Changing a nanobody's interface with a MafI family immunity protein

The target is a MafI family immunity protein from the Telluria group.

Target sequence: MLLEKAQDLLSPEVFQEHEITLTQMADFIEHNELGLAFVWLKSIAEESQWDSVELLNTLLLAAENMNRTDDGNALRQRLRELA

Starting nanobody, numbered sequentially along the chain: QVQLQESGGGLVQAGGSLTLSCAVSGLTSSINAFGWFRQAPGKEREFVAAIIWIGGRTYYTDSVKGRFTISRDNAKNTVFLQMNSLKPEDTAVYYCAASSNVLVLLRRREGDFKYWGQGTQVTVSS

The two are predicted to dock like this:
């Protein structure tokens, strides 16, 4: 699942910094609250790991699968900036 | 882009109620953190309440819990703050704020919010 892959792409330091939130986010995924999981993951990435091309591509694919057009556009723009 | 406009402020006696509204224009699915801050004369702007637009989870500062309720109306793109049992210490300018990053709701600091309204005065007379 793309959101679980994105979570696994967080560095150990980022995971430890956000451990409480990420534990709650796993619960969101388990109960099919994928929109909430996405919003929290994207926010963590923005704060702590916004230069990771693999993470950003994984989040972009998730945004596209969820029809989150505005989030997808923002992620594409950031990926272009890193290129 | 995203614009926030507060309304509903005014003068009210202690024990009274007011409802503040924050009309959001330019709302996109990427803007999910909304909150209310207030600033009393001579004080720093302080967090009051917040809501995540998706799912509607809410957060409150301790001094307003049980008295204030934050909510949203998806159809009207509006955030509300229902204020009951008002006290003179609630007197302040109230500001609506928003961010694309929902981690700001955990930090509750004004500097982390990107978008702000102009403020609306609430005055609670004793």
């Amino acid at each position: 699942m793309l959101l679980e892959k994105a979570q696994d792409l967080l560095s150990p330091e980022v995971f430890q910094e956000h451990e409480i939130t990420l534990t709650q986010m796993a619960d969101f995924i388990e109960h099919n609250e994928l929109g909430l999981a996405f919003v929290w993951l994207k926010s963590i990435a923005e704060e702590s790991q916004w230069d990771s091309v693999e993470l950003l591509n994984t989040l972009l694919l998730a945004a596209e699968n969820m029809n989150r057009t505005d989030d997808g556009n923002a992620l594409r723009q950031r990926l272009r900036e890193l290129a | 882009q995203v614009q926030l406009q507060e309304s509903g402020g005014g003068l009210v006696q202690a024990g009274g109620s007011l409802t503040l509204s924050c009309a959001v224009s330019g709302l996109t699915s990427s803007i999910n953190a909304f909150g209310w801050f207030r600033q009393a004369p001579g004080k720093e702007r302080e967090f009051v309440a917040a809501i995540i637009w998706i799912g509607g989870r809410t957060y409150y500062t301790d001094s307003v819990k049980g008295r204030f309720t934050i909510s949203r109306d998806n159809a009207k793109n509006t955030v509300f703050l229902q204020m009951n049992s008002l006290k003179p210490e609630d007197t302040a300018v109230y500001y609506c704020a928003a961010s694309s990053n929902v981690l700001v709701l955990l930090r509750r600091r004004e500097g982390d919010f990107k978008y702000w309204g102009q403020g609306t005065q609430v005055t609670v007379s004793s």

Every structure and binding outcome described here is a computational prediction, not a measurement.

The first mutant, S30R in CDR1, is predicted to bind worse than the starting design, which remains the reference. The serine only grazes the target's D70 and D71. Arginine might seem a good partner for these acidic residues, but the mutant cannot be placed reliably on the target, so the cause of the loss is unclear.

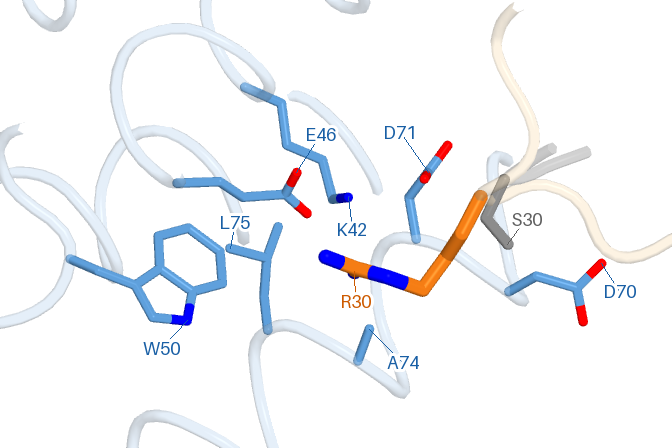
S30R laid onto the earlier design's pose near the target's D70 and D71, with the old side chain gray, the new one orange and target residues blue. In every panel, a dashed line is a polar contact in that particular model; a bond that most other predictions lack is treated as absent in the text.

With S100R/L103I in CDR3, computed binding goes down sharply, and the pair is dropped. S100 lightly touches the target's S43 and E46, while L103 rests against its W40, S43, I44 and E47. The mutant's position is uncertain. Either the long arginine or isoleucine's branch near the backbone could spoil the fit.

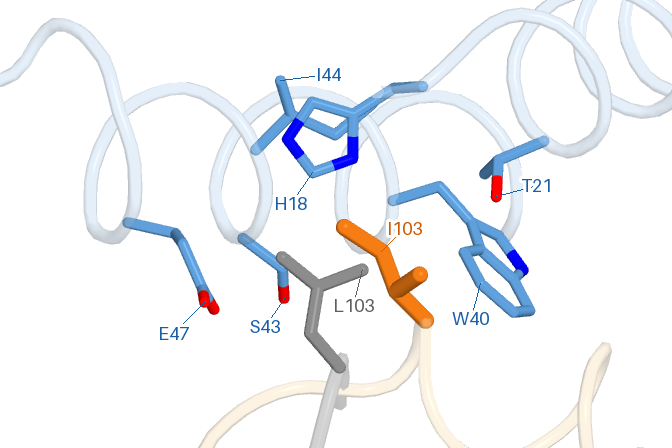
L103I beside the target's W40, S43, I44 and E47.

T28S in CDR1 leaves predicted affinity about the same and is not adopted. Removing threonine's methyl group loosens contact with the target's D70, but the binder's S29 now leans on that residue, and its R57 gains a salt bridge to the target's E33. These shifts may offset one another.

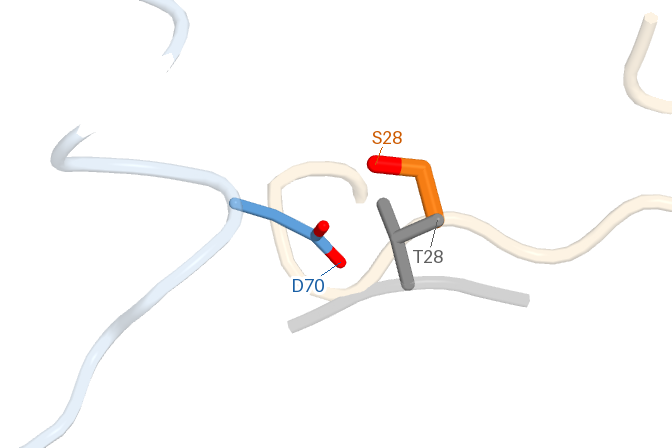
T28S beside the target's D70.

Predicted affinity falls steeply with Y59L in CDR2, so the tyrosine stays. It only brushes the target's W40, and the leucine mutant has no dependable placement. So light a contact does not explain the loss, though the ring might help support the binder's own loops.

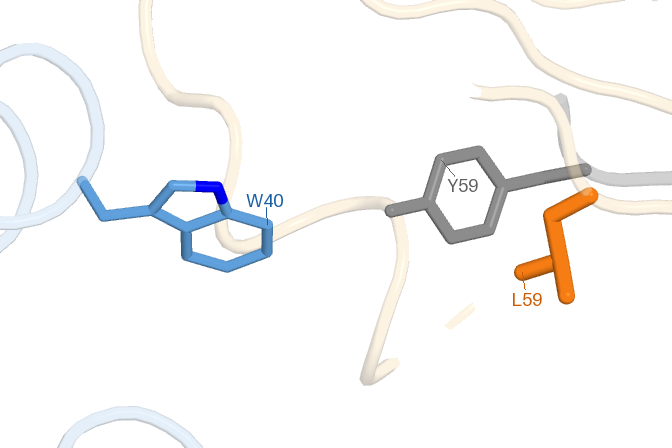
Y59L beside the target's W40.

I54E in CDR2 is predicted to bind better and becomes the reference. The isoleucine lies against the target's G35 and L36. Glutamate keeps these contacts, reaches V39 and forms a salt bridge with the target's R68. It probably suits this spot because its carbon stem can cover a nonpolar surface while its tip meets a positive charge. Elsewhere, the binder's R57 pairs with the target's E33, and its S29 loses a hydrogen bond to D70.

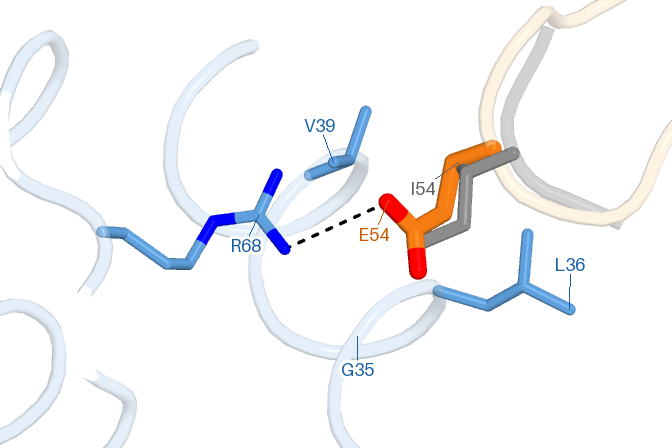
I54E among the target's G35, L36, V39 and R68.

Computed binding holds steady with V102L in CDR3, and the reference is unchanged. Like valine, leucine sits against the target's V39 and W40 and makes a backbone hydrogen bond to S43. The extra carbon finds no new partner, and the binder's E54 loses contact with the target's L36 and V39.

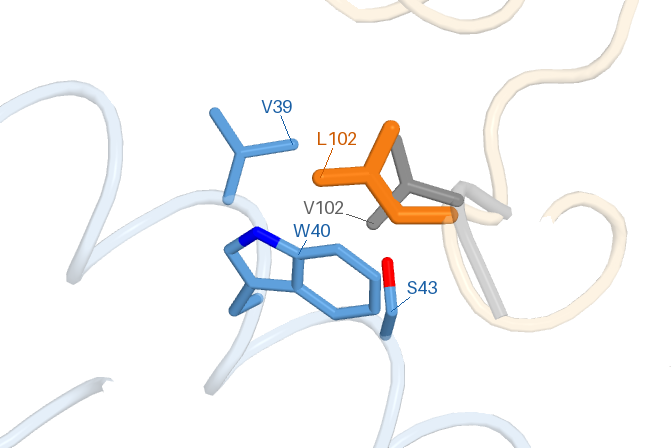
V102L beside the target's V39, W40 and S43.

The CDR3 mutant N101W/L103I is predicted to bind far worse and is discarded. N101 hydrogen-bonds to the backbone of the target's S43 and touches S43 and E47, an arrangement that a bulky tryptophan is unlikely to reproduce. L103 by now also reaches the target's H18. No trustworthy complex emerges. Both mutants containing L103I fare badly, which casts suspicion on it, but neither tests it alone.

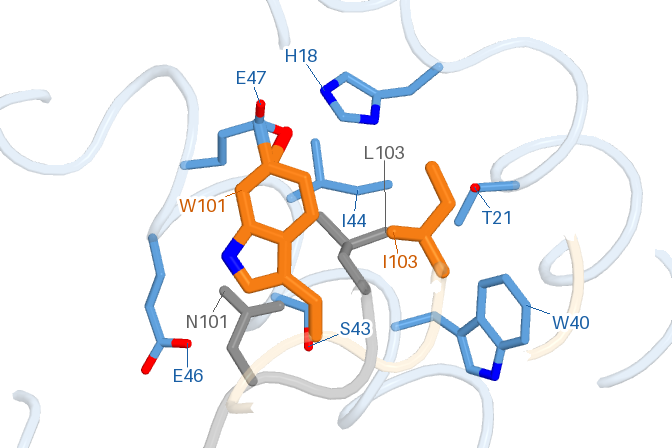
N101W/L103I near the target's H18, W40, S43, I44, E46 and E47.

S29L/R57L makes no appreciable difference to predicted affinity and is not kept. In CDR1, leucine turns a faint contact with the target's D70 into close packing and a backbone hydrogen bond. In CDR2, leucine retains arginine's contact with the target's L36 but gives up F28 and the salt bridge to E33. The binder's L103 also loses touch with H18. A gain in one loop may be masking a loss in the other.

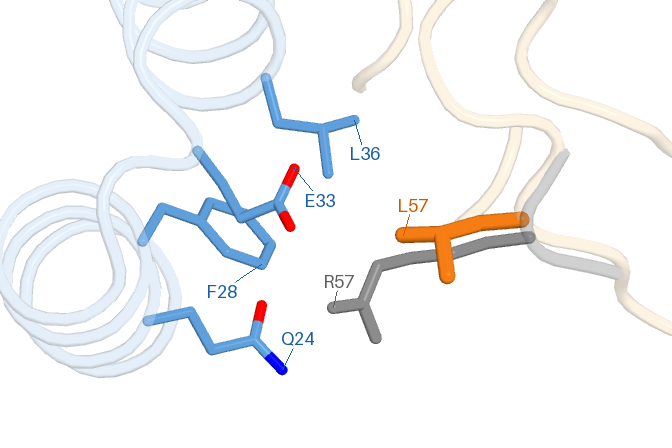
R57L near the target's F28, E33 and L36.

With T28S/L105I, computed binding goes up, and both changes enter the reference. Position 28 only skims the target's D70 before and after, and position 105, in CDR3, has no lasting target contact with either side chain. The binder's S29 does regain its hydrogen bond to D70. T28S alone was neutral, but that was before I54E, so neither change can take the credit, and the contacts explain little.

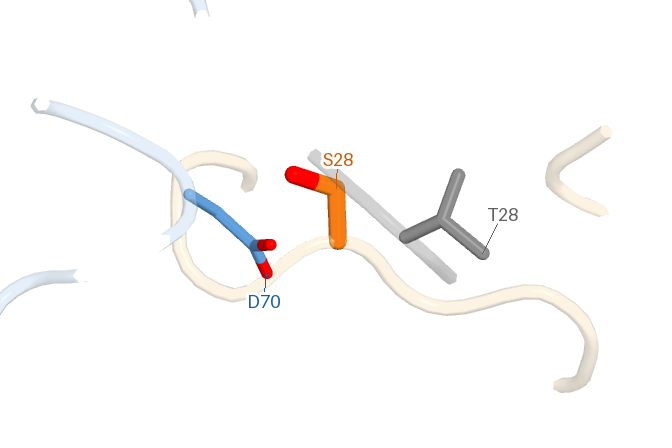
T28S, from the T28S/L105I mutant, beside the target's D70.

L103P makes predicted affinity fall a long way, and leucine is retained. That side chain spans the target's H18, W40, S43, I44 and E47, whereas the proline mutant has no well-defined position on the target. Proline has less reach and restricts the backbone, so it could both vacate this patch and distort CDR3.

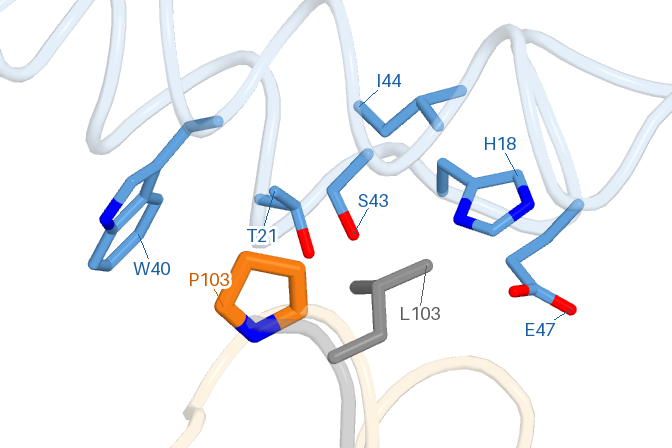
L103P near the target's H18, W40, S43, I44 and E47.

Predicted affinity rises with S29D, which is carried forward as the reference. Serine interacts only with the target's D70. Aspartate contacts both R68 and D70, bonds to them through its own backbone, and hydrogen-bonds to the backbone of T69, D70 and D71. The binder's S28 also settles against D70.

The new negative charge sits close to the target's D70 and D71, which would normally be unfavorable. However, a carboxylate is a good acceptor for backbone NH groups, and these bonds appear to outweigh the repulsion. A neighbor's backbone can matter as much as its charge.

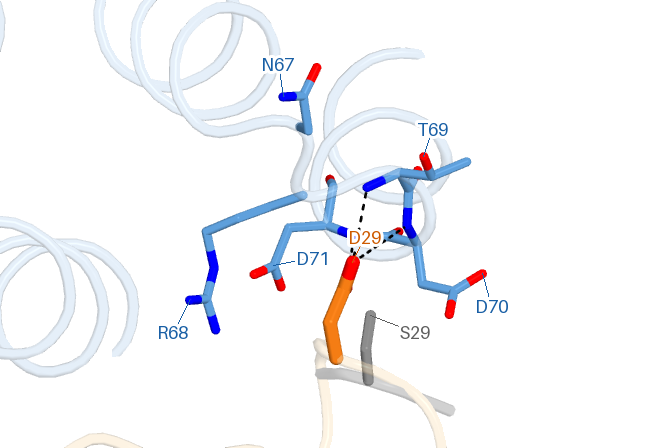
S29D beside the target's R68, T69, D70 and D71.

D29S/V102I is predicted to bind much worse, so the reference stands. Returning to serine shrinks the network at position 29 to hydrogen bonds with the target's D70. I102 keeps valine's contacts with the target's V39, W40 and S43, but the binder's N101 loses contact with E47, and its S28 with D70. Undoing S29D plausibly explains part of the drop, and the isoleucine may add to it.

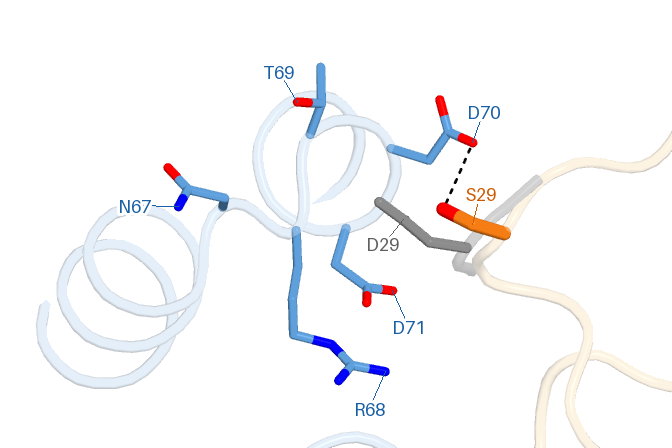
D29S beside the target's R68, T69, D70 and D71.

Computed binding goes down a great deal with I52N/L106F, and neither change is kept. I52 in CDR2 lies against the target's L36 and W40, and L106 in CDR3 also meets W40. The mutant's placement is unreliable. Asparagine brings a polar group to a hydrophobic surface and phenylalanine may crowd the tryptophan, but their effects cannot be separated.

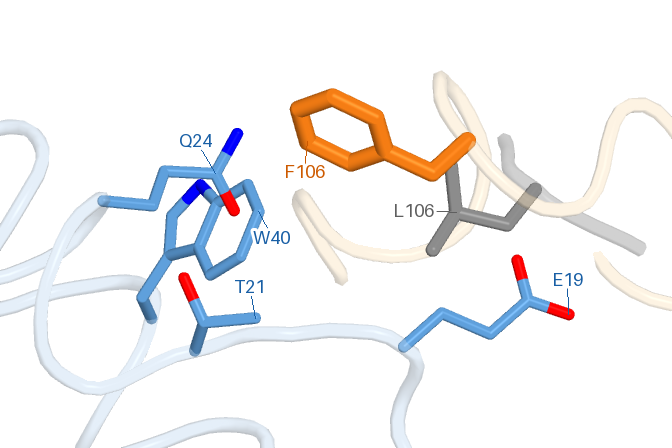
L106F near the target's T21, Q24 and W40.

L103A, too, is predicted to bind far worse and is set aside. Alanine makes only glancing contact with the target's W40, S43 and E47, and no longer reaches H18 or I44. Because alanine removes bulk without proline's backbone constraint, this mutant is the clearest evidence that the leucine side chain itself matters.

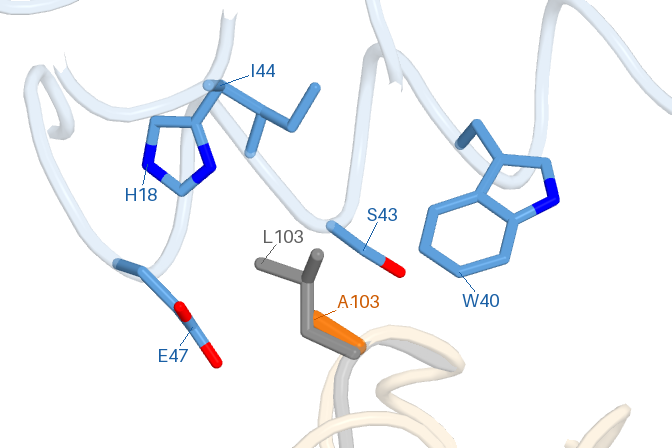
L103A near the target's H18, W40, S43, I44 and E47.

For R57W, predicted affinity falls, and arginine stays. Tryptophan preserves the contacts with the target's F28 and L36 but cannot form the salt bridge to E33, and the binder's I52 loses contact with L36. The earlier S29L/R57L mutant also lacked that bridge at no net cost, so the ring's bulk may share the blame.

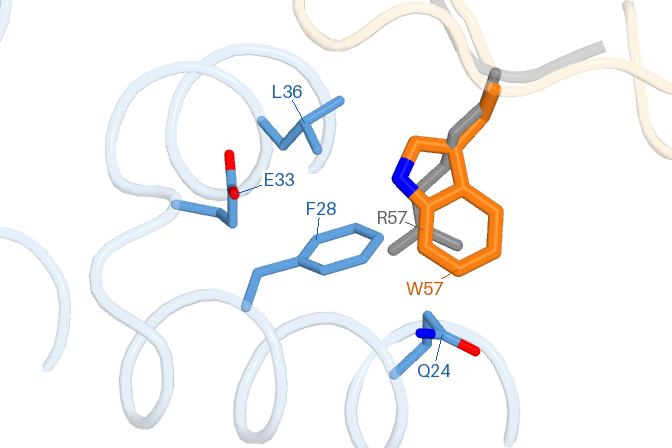
R57W near the target's F28, E33 and L36.

N32H in CDR1 lowers computed binding and is not adopted. Histidine still touches the target's V39 and adds a hydrogen bond to D71, while the binder's E54 moves against R68. However, the binder's D29 loses its backbone bond to R68, and its N101 loses contact with E47. The larger ring seems to unsettle its neighbors by more than the new bond is worth.

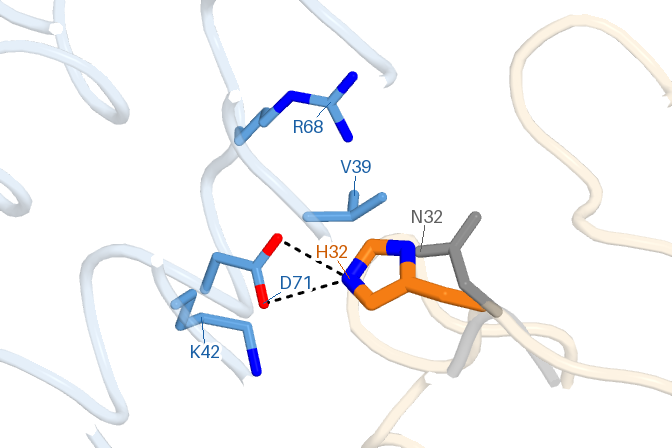
N32H near the target's V39, R68 and D71.

The best design overall is T28S/S29D/I54E/L105I. It is predicted to bind far better than the starting nanobody, although confidence in its modelled interface is only moderate.

Final sequence: QVQLQESGGGLVQAGGSLTLSCAVSGLSDSINAFGWFRQAPGKEREFVAAIIWEGGRTYYTDSVKGRFTISRDNAKNTVFLQMNSLKPEDTAVYYCAASSNVLVILRRREGDFKYWGQGTQVTVSS

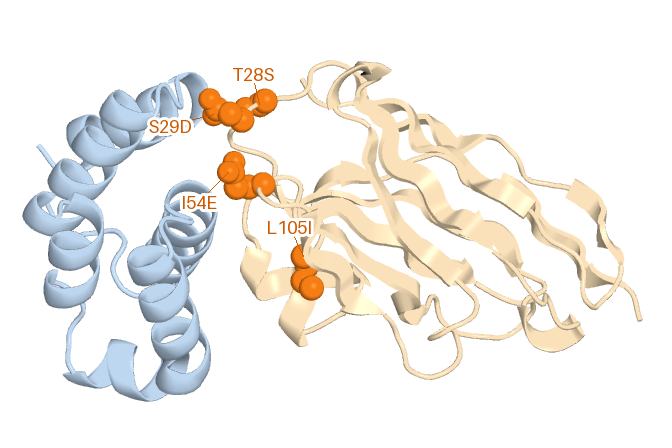
The final complex, with the target pale blue, the binder pale orange and the side chains that differ from the start shown as orange spheres.

Against this target, the predictions favor a hydrophobic center with well-placed polar groups around it. The binder's I52, V102, L103 and L106 gather around the target's W40. Leucine at 103 has the strongest support, while 102 accepts valine or leucine. Beside them, the binder's N101 hydrogen-bonds to the target's S43 and E46, and its R107 pairs with E47, though neither is tested alone.

At the edge, the predictions favor glutamate at binder position 54 to reach the target's R68, and aspartate at 29 to engage the backbone from T69 to D71. Arginine at 57 is worth keeping for its contacts with the target's F28, E33 and L36, as are asparagine at 32 and tyrosine at 59. The changes to avoid are shortening L103 or replacing it with proline, introducing the bulkier rings of H32 or W57, and placing arginine at 30 merely because acidic target residues lie nearby.